# Side-chain replacements in a minibinder against CsoR

The target is the bacterial copper-sensing transcriptional repressor CsoR.

Target sequence: MKKDIKKSAKRRLSIAGGQIRGIEEMVDQEKYCVDIITQIEAVREALAGVGSLILRNHLETHVAHDIRHGHEKRATEEILKVYRLAQK

Starting binder sequence: SAAERELRRAKREALRQARRLIDIMSRIEARSGGAKGERARRFRGYLEEIKRIVERDRNVRALRVMATIFSTLADDFPDD

Predicted complex (target, then binder):
Amino acid sequence: MKKDIKKSAKRRLSIAGGQIRGIEEMVDQEKYCVDIITQIEAVREALAGVGSLILRNHLETHVAHDIRHGHEKRATEEILKVYRLAQK
Amino acid sequence: SAAERELRRAKREALRQARRLIDIMSRIEARSGGAKGERARRFRGYLEEIKRIVERDRNVRALRVMATIFSTLADDFPDD
């Protein structure tokens, strides 16, 4: 994983952790369920963004390398693995 | 409906990026002899098969992920 991507992913995950702790506080305070659910959806979106960042890095480093260096079948299997995960 | 339009957009983009990557591999195959050309040909074949699966998929999230995969790989092989 590239250093700048690792740093960015960790920072985004740290922010999401704070958001989750905030949601826990909203539950404790018995806030409206719609407000709590809205914040949960915001965290889900933030985590999806981190997943996309990690995926792009994996494609650019490992998968592209495998295609160039005689491991195109393995690269294809990795692509299909990600595709199957997205279909769940 | 909005859901049907979203599906059409997601599929159109995924297929556009698949064709782009397939065309790149075809150009590498045409330009290169030996092992490099053969690797490009084999990967193009795999991409054609994946493209046929994408053509029938109705899962918008999966189609968007596939568009990302194809575009990211295509960007890594610009006009070789």
């Amino acid at each position: 994983m590239k250093k700048d991507i690792k740093k960015s992913a960790k920072r985004r995950l740290s922010i999401a952790g704070g958001q989750i702790r905030g949601i826990e506080e909203m539950v404790d305070q018995e806030k409206y369920c719609v407000d709590i659910i809205t914040q949960i959806e915001a965290v889900r979106e933030a985590l999806a963004g981190v997943g996309s960042l990690i995926l792009r890095n994996h494609l650019e480093t490992h998968v592209a390398h495998d295609i160039r260096h005689g491991h195109e079948k393995r690269a294809t299997e990795e692509i299909l693995k990600v595709y199957r995960l997205a279909q769940k | 409906s909005a859901a049907e339009r979203e599906l059409r957009r997601a599929k159109r983009e995924a297929l556009r990026q698949a064709r782009r990557l397939i065309d790149i591999m075809s150009r590498i195959e045409a330009r290169s002899g030996g092992a490099k050309g053969e690797r490009a040909r084999r990967f193009r074949g795999y991409l054609e098969e994946i493209k046929r699966i994408v053509e029938r998929d109705r899962n918008v999230r999966a189609l968007r992920v596939m568009a990302t995969i194809f575009s990211t790989l295509a960007d890594d092989f610009p006009d070789d």

None of these binders has been made or assayed, so every structure and binding effect is a computed prediction.

## F77E

Replacing F77, in the binder's C-terminal loop, with glutamate gives a far poorer predicted binder than the starting design. The phenylalanine rests against target I67 and R68, whereas glutamate only grazes R68, and the neighbouring binder D76 loses its backbone hydrogen bond to that arginine. A complementary charge apparently cannot substitute for the ring's nonpolar surface. F77 stays.

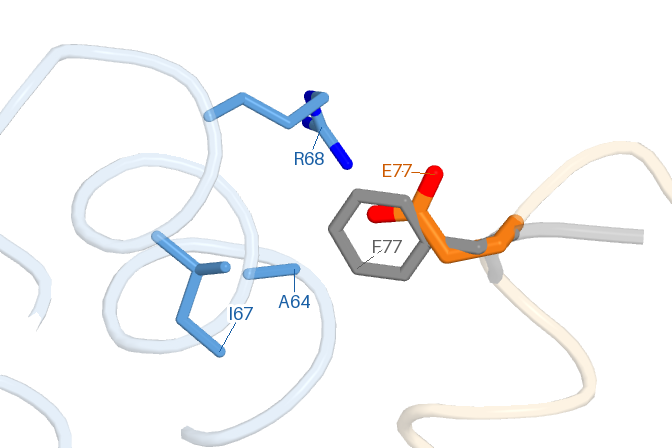
F77E beside target A64, I67 and R68, with the old side chain in gray, the new one in orange and target residues in blue. Here and below, any dashes link polar atoms that lie close in one sampled model; a bond that most other predictions lack is treated as absent in the text.

## D76T

The D76T mutant, altered at the end of binder helix 3, is a better predicted binder and becomes the best design so far. Threonine keeps the backbone hydrogen bond to target R68 but gives up the aspartate's salt bridge to it and its contact with target A64. These losses do not explain the gain. One possibility is that a negative charge is unwelcome in the vicinity of target E60.

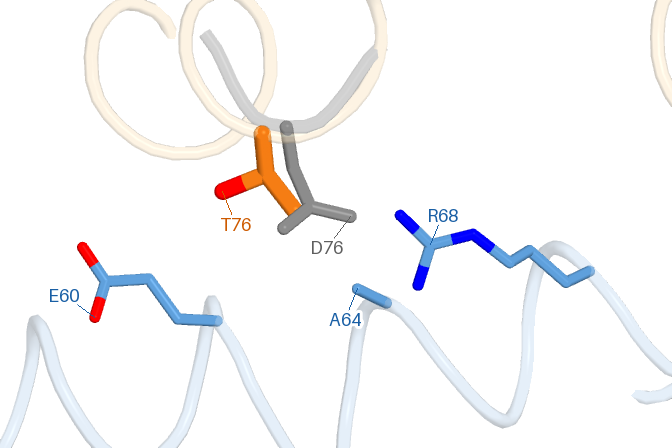
D76T with target E60, A64 and R68.

## F43K

With F43K in helix 2, the design is a much poorer predicted binder, and the replacement is dropped. Phenylalanine lies against target I67, E72 and I79. Lysine hydrogen-bonds to the backbone of I67 but no longer reaches I79, and binder R39 loses its hold on target R68 and G70. The likely cost is a charge placed in a largely hydrophobic patch.

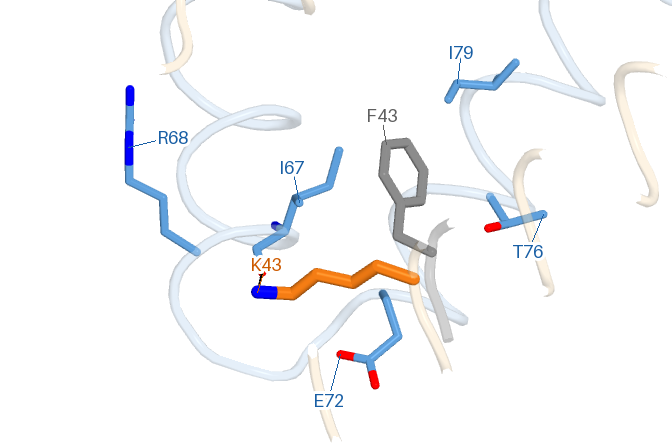
F43K with target I67, R68, E72, T76 and I79.

## A62D

A62D, early in helix 3, makes a far poorer predicted binder than the best design so far. Like alanine, aspartate sits against target Y83, A86 and Q87, and it adds a hydrogen bond to the Q87 backbone. However, binder N59 and R61 lose hydrogen bonds to the target's C-terminal backbone, and binder V54 parts from Y83. The larger, charged group seems to disturb a close fit, and alanine is retained.

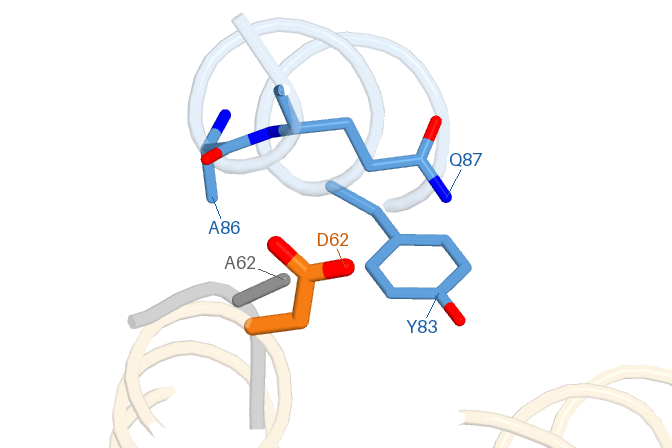
A62D with target Y83, A86 and Q87.

## D57Y

Tyrosine in place of D57, in the loop between binder helices 2 and 3, yields a much poorer predicted binder and is not kept. The aspartate hydrogen-bonds to target Y83 and Q87. The tyrosine cannot be placed reliably, so its contacts are unknown, though the ring may be too bulky for this loop.

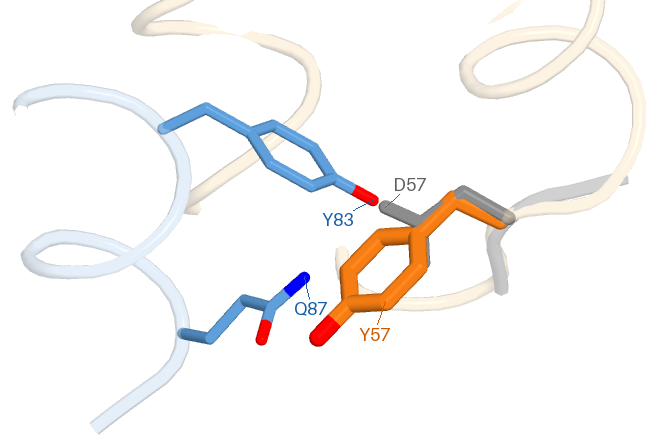
D57Y with target Y83 and Q87.

## T76Y

The binder replacement T76Y leaves predicted binding about the same. Tyrosine trades the backbone hydrogen bond to target R68 for packing across target E60, A64 and R68. That such different neutral residues perform alike suggests the earlier gain here came from removing aspartate. Threonine remains in the best design so far.

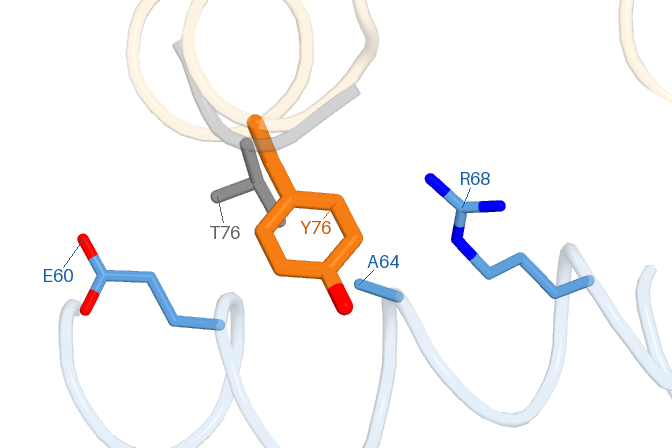
T76Y with target E60, A64 and R68.

## Y46R and D57S

Together, Y46R in helix 2 and D57S in the following loop produce a better predicted binder, and both are carried forward. The tyrosine touches target E72, K73 and T76, of which arginine keeps only T76. Serine preserves the hydrogen bond to target Y83 but not the one to Q87. Nearby, binder I50 shifts from target L80 to target T76, and binder M66 gains target I79. The helices may settle slightly differently, but neither replacement can be credited alone.

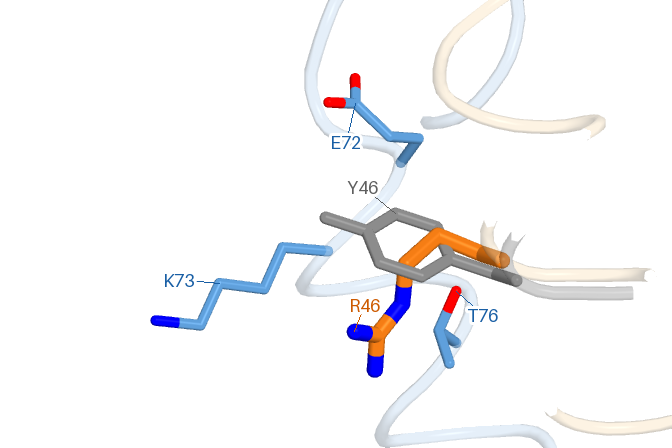
Y46R with target E72, K73 and T76.

## A62Y

The A62Y mutant is a far poorer predicted binder than the new best design so far and is discarded. Alanine's methyl group nestles against target Y83, A86 and Q87, while the model finds no dependable arrangement for tyrosine. As with aspartate, lack of room is a plausible cause.

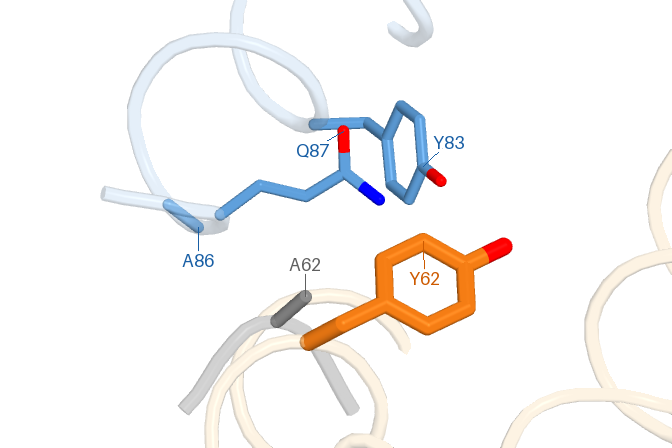
A62Y with target Y83, A86 and Q87.

## R39Q and L73Y

Combining R39Q in helix 2 with L73Y in helix 3 gives a much poorer predicted binder, so neither is kept. Binder R39 hydrogen-bonds to the backbone of target R68 and lies along R68, H69 and G70; the shorter glutamine meets only G70. Binder L73 fits against target L59, V63 and I67, and tyrosine exchanges L59 for A64 while binder F77 loses target A64 and I67. The missing hydrogen bond, the disturbed hydrophobic packing or both could be responsible.

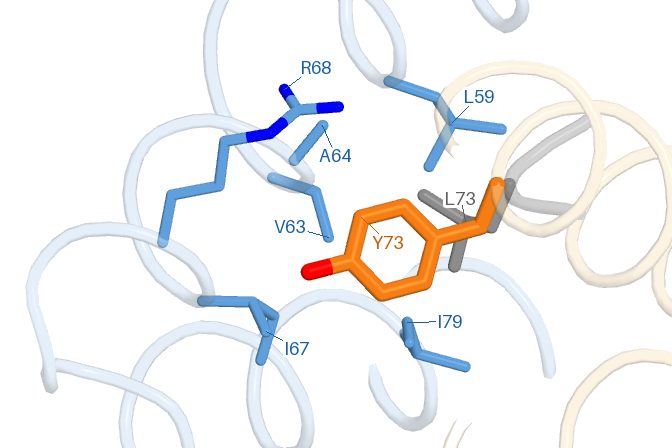
L73Y with target L59, V63, A64, I67, R68 and I79.

## M66L and T72E

The helix 3 pair M66L and T72E is a far poorer predicted binder and is set aside. Leucine holds the methionine's contact with target Y83 but falls short of I79. The new glutamate forms a salt bridge with target R56, yet it also lies close to target E60, which threonine touches without a charge conflict. Repulsion and thinner packing are both reasonable explanations, and this mutant cannot separate them.

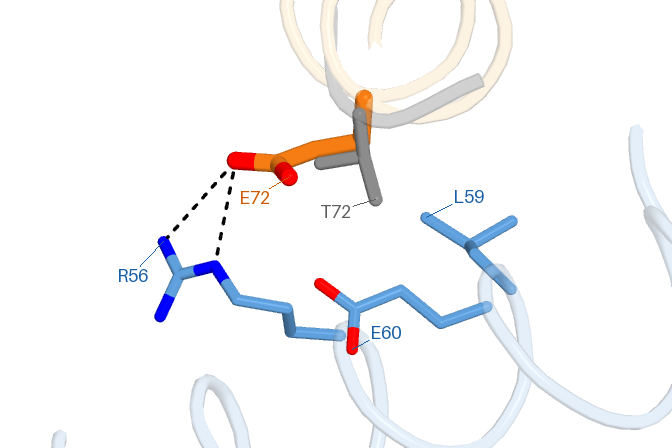
T72E with target R56, L59 and E60.

## S57G

S57G is neither a better nor a poorer predicted binder, and serine stays. Glycine loses the hydrogen bond to target Y83 and hardly meets that residue, while binder I50 regains target L80. The hydrogen bond from this loop position therefore appears dispensable.

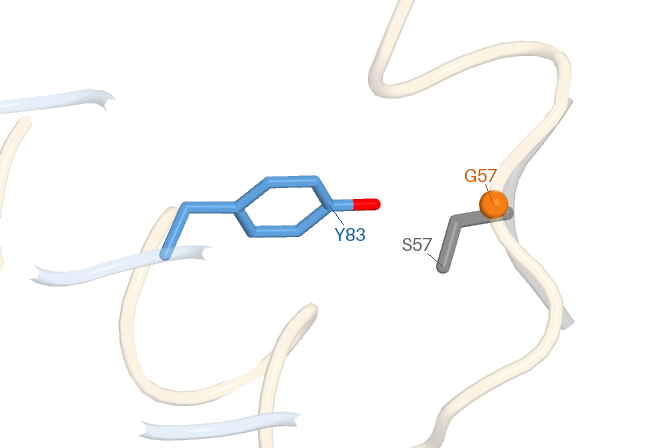
S57G with target Y83.

## T68F

Introducing T68F into helix 3 makes a better predicted binder, which becomes the best design so far. Threonine touches only target R56, whereas phenylalanine extends along the same target helix to S52 and L55 as well. Covering this extra, partly hydrophobic surface probably outweighs the accompanying loss of a salt bridge between binder D80 and target R68.

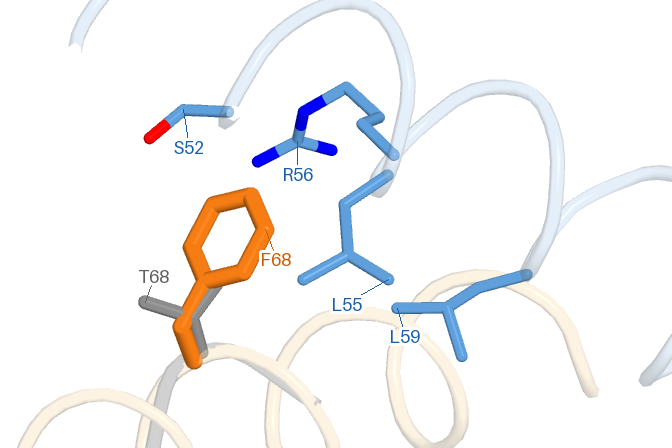
T68F with target S52, L55, R56 and L59.

## F43Y and L73Y

A mutant carrying both F43Y and L73Y is a much poorer predicted binder and is not pursued. Binder Y43 keeps the phenylalanine's contacts with target I67 and E72 and adds target T76, while binder Y73 swaps target I67 for I79. Binder R39 loses its hydrogen bond to the target R68 backbone, and binder F77 loses target A64. Both mutants containing L73Y fare badly, hinting that a bulky, hydroxyl-bearing ring is a poor fit there, although neither isolates it.

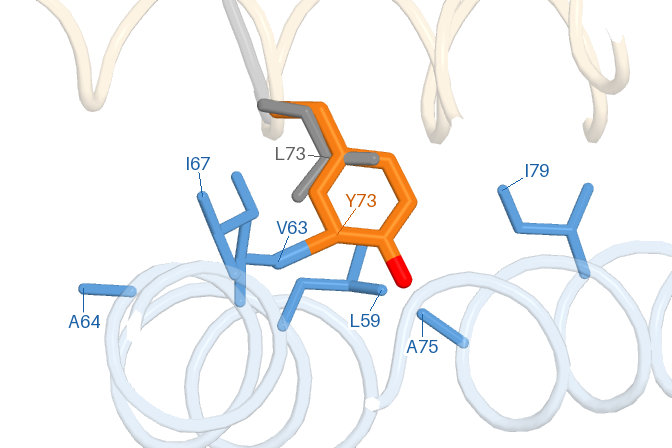
L73Y with target L59, V63, A64, I67, A75 and I79.

## N59S

The loop replacement N59S gives a comparable predicted binder and is not adopted. Asparagine leans on target Q87 and hydrogen-bonds to its backbone, while serine merely brushes target A86 and Q87. This bond seems to add little, perhaps because water competes for it at the interface's edge.

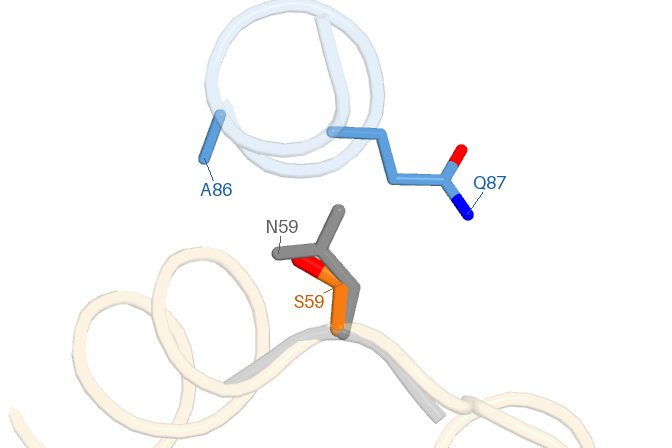
N59S with target A86 and Q87.

## R42Q

Predicted binding is essentially unchanged by R42Q in helix 2, so arginine remains. Glutamine still lies against target E72 but cannot form the arginine's salt bridge with it. The charge pair apparently contributes little, as is common for salt bridges near solvent.

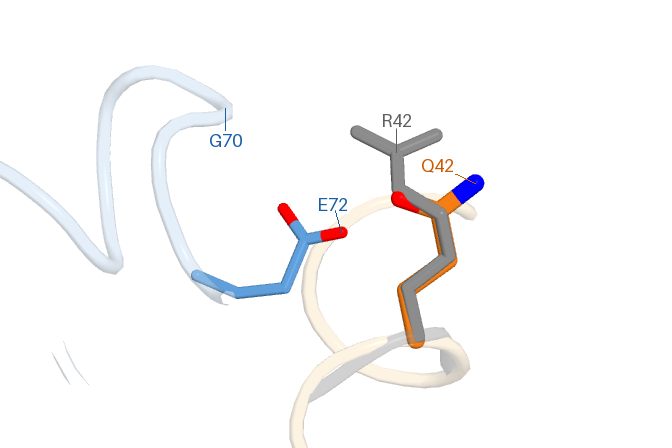
R42Q with target G70 and E72.

## A62I

A62I results in a far poorer predicted binder and is rejected. Isoleucine touches target Y83, A86 and Q87 just as alanine does, but binder S57 and N59 lose their hydrogen bonds to the target, and binder M66 loses target I79. Since even a nonpolar replacement fails, size is the likelier problem: a larger side chain may wedge the chains apart.

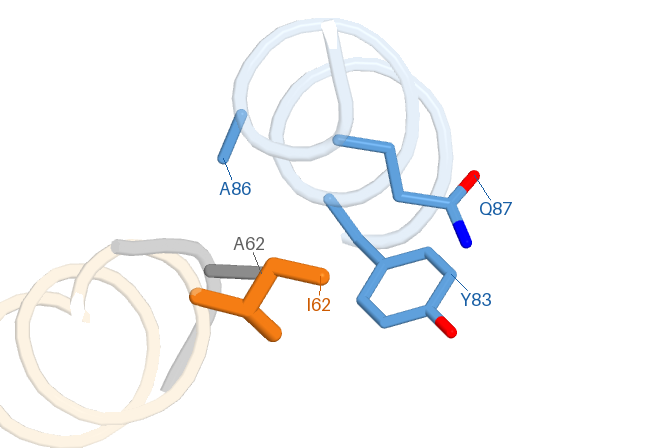
A62I with target Y83, A86 and Q87.

## I50G and A62R

Pairing I50G in helix 2 with A62R makes a much poorer predicted binder, and neither is carried forward. Glycine gives up the isoleucine's contact with target T76 and may also weaken the helix. Arginine forms hydrogen bonds to target Q87 and the Y83 backbone, but those from binder S57 and N59 disappear. This agrees with crowding at binder position 62, though the glycine may share the blame.

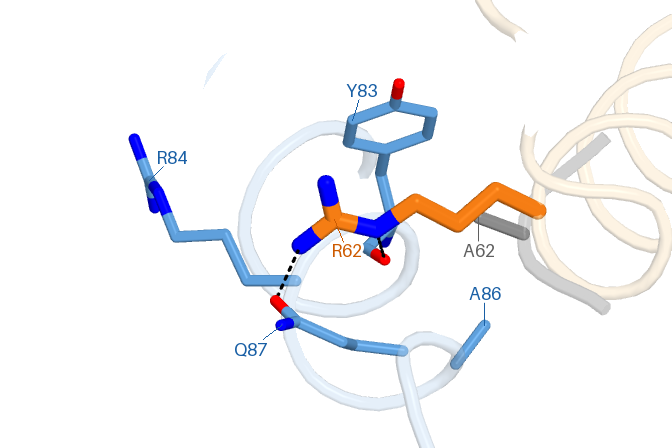
A62R with target Y83, R84, A86 and Q87.

## S57I and N59A

With S57I and N59A in the connecting loop, the mutant is a far poorer predicted binder than the best design so far. Isoleucine replaces the hydrogen bond to target Y83 with nonpolar contact, alanine loses the asparagine's hold on target Q87, and binder R46 separates from target T76. Each hydrogen bond is expendable alone, so the penalty may reflect losing both at once or adding bulk at binder position 57.

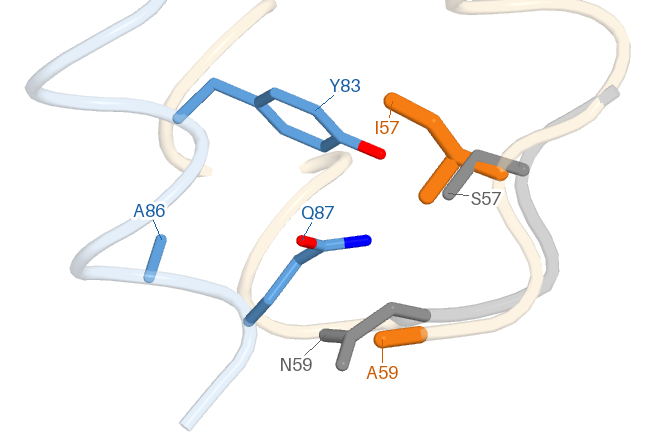
S57I and N59A with target Y83, A86 and Q87.

## The design with Y46R, D57S, T68F and D76T

The best design overall carries Y46R, D57S, T68F and D76T. It is a far better predicted binder than the starting design, and its interface is modelled with confidence.

Final binder sequence: SAAERELRRAKREALRQARRLIDIMSRIEARSGGAKGERARRFRGRLEEIKRIVERSRNVRALRVMAFIFSTLADTFPDD

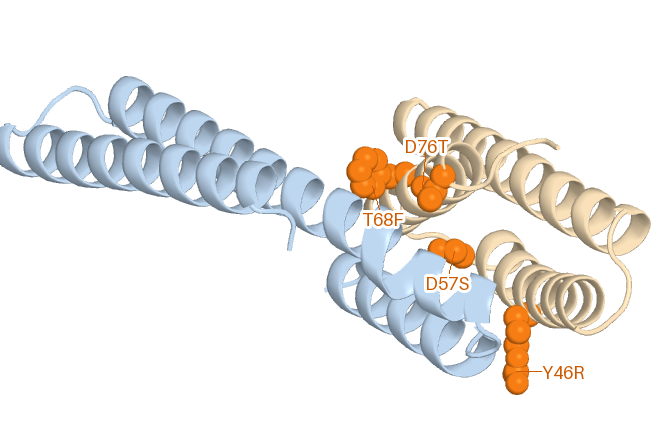
The final complex, with the target in pale blue, the binder in pale orange and side chains that differ from the start as orange spheres.

Against CsoR, the predictions favor a hydrophobic face built mainly on binder helix 3. Binder F43, M66, I69, L73 and F77 together cover target L59, V63, I67, I79, V82 and Y83, and an aromatic residue at binder position 68 extends that face to target S52 and L55. Binder position 62, facing target Y83, A86 and Q87, does best with alanine, as every mutant with a larger residue there fares far worse. Binder position 57 suits a small residue such as serine or glycine, and position 76 a neutral one. The salt bridge from binder R42 and the hydrogen bonds from binder S57 and N59 can each be spared individually.

The predictions disfavor lysine at binder position 43, glutamate at 77, and bulk at 57 or 62. On the weaker evidence of paired replacements, they also argue against tyrosine at binder position 73, an acid at binder position 72 beside target E60, and giving up the hydrogen bond from binder R39 to the target backbone.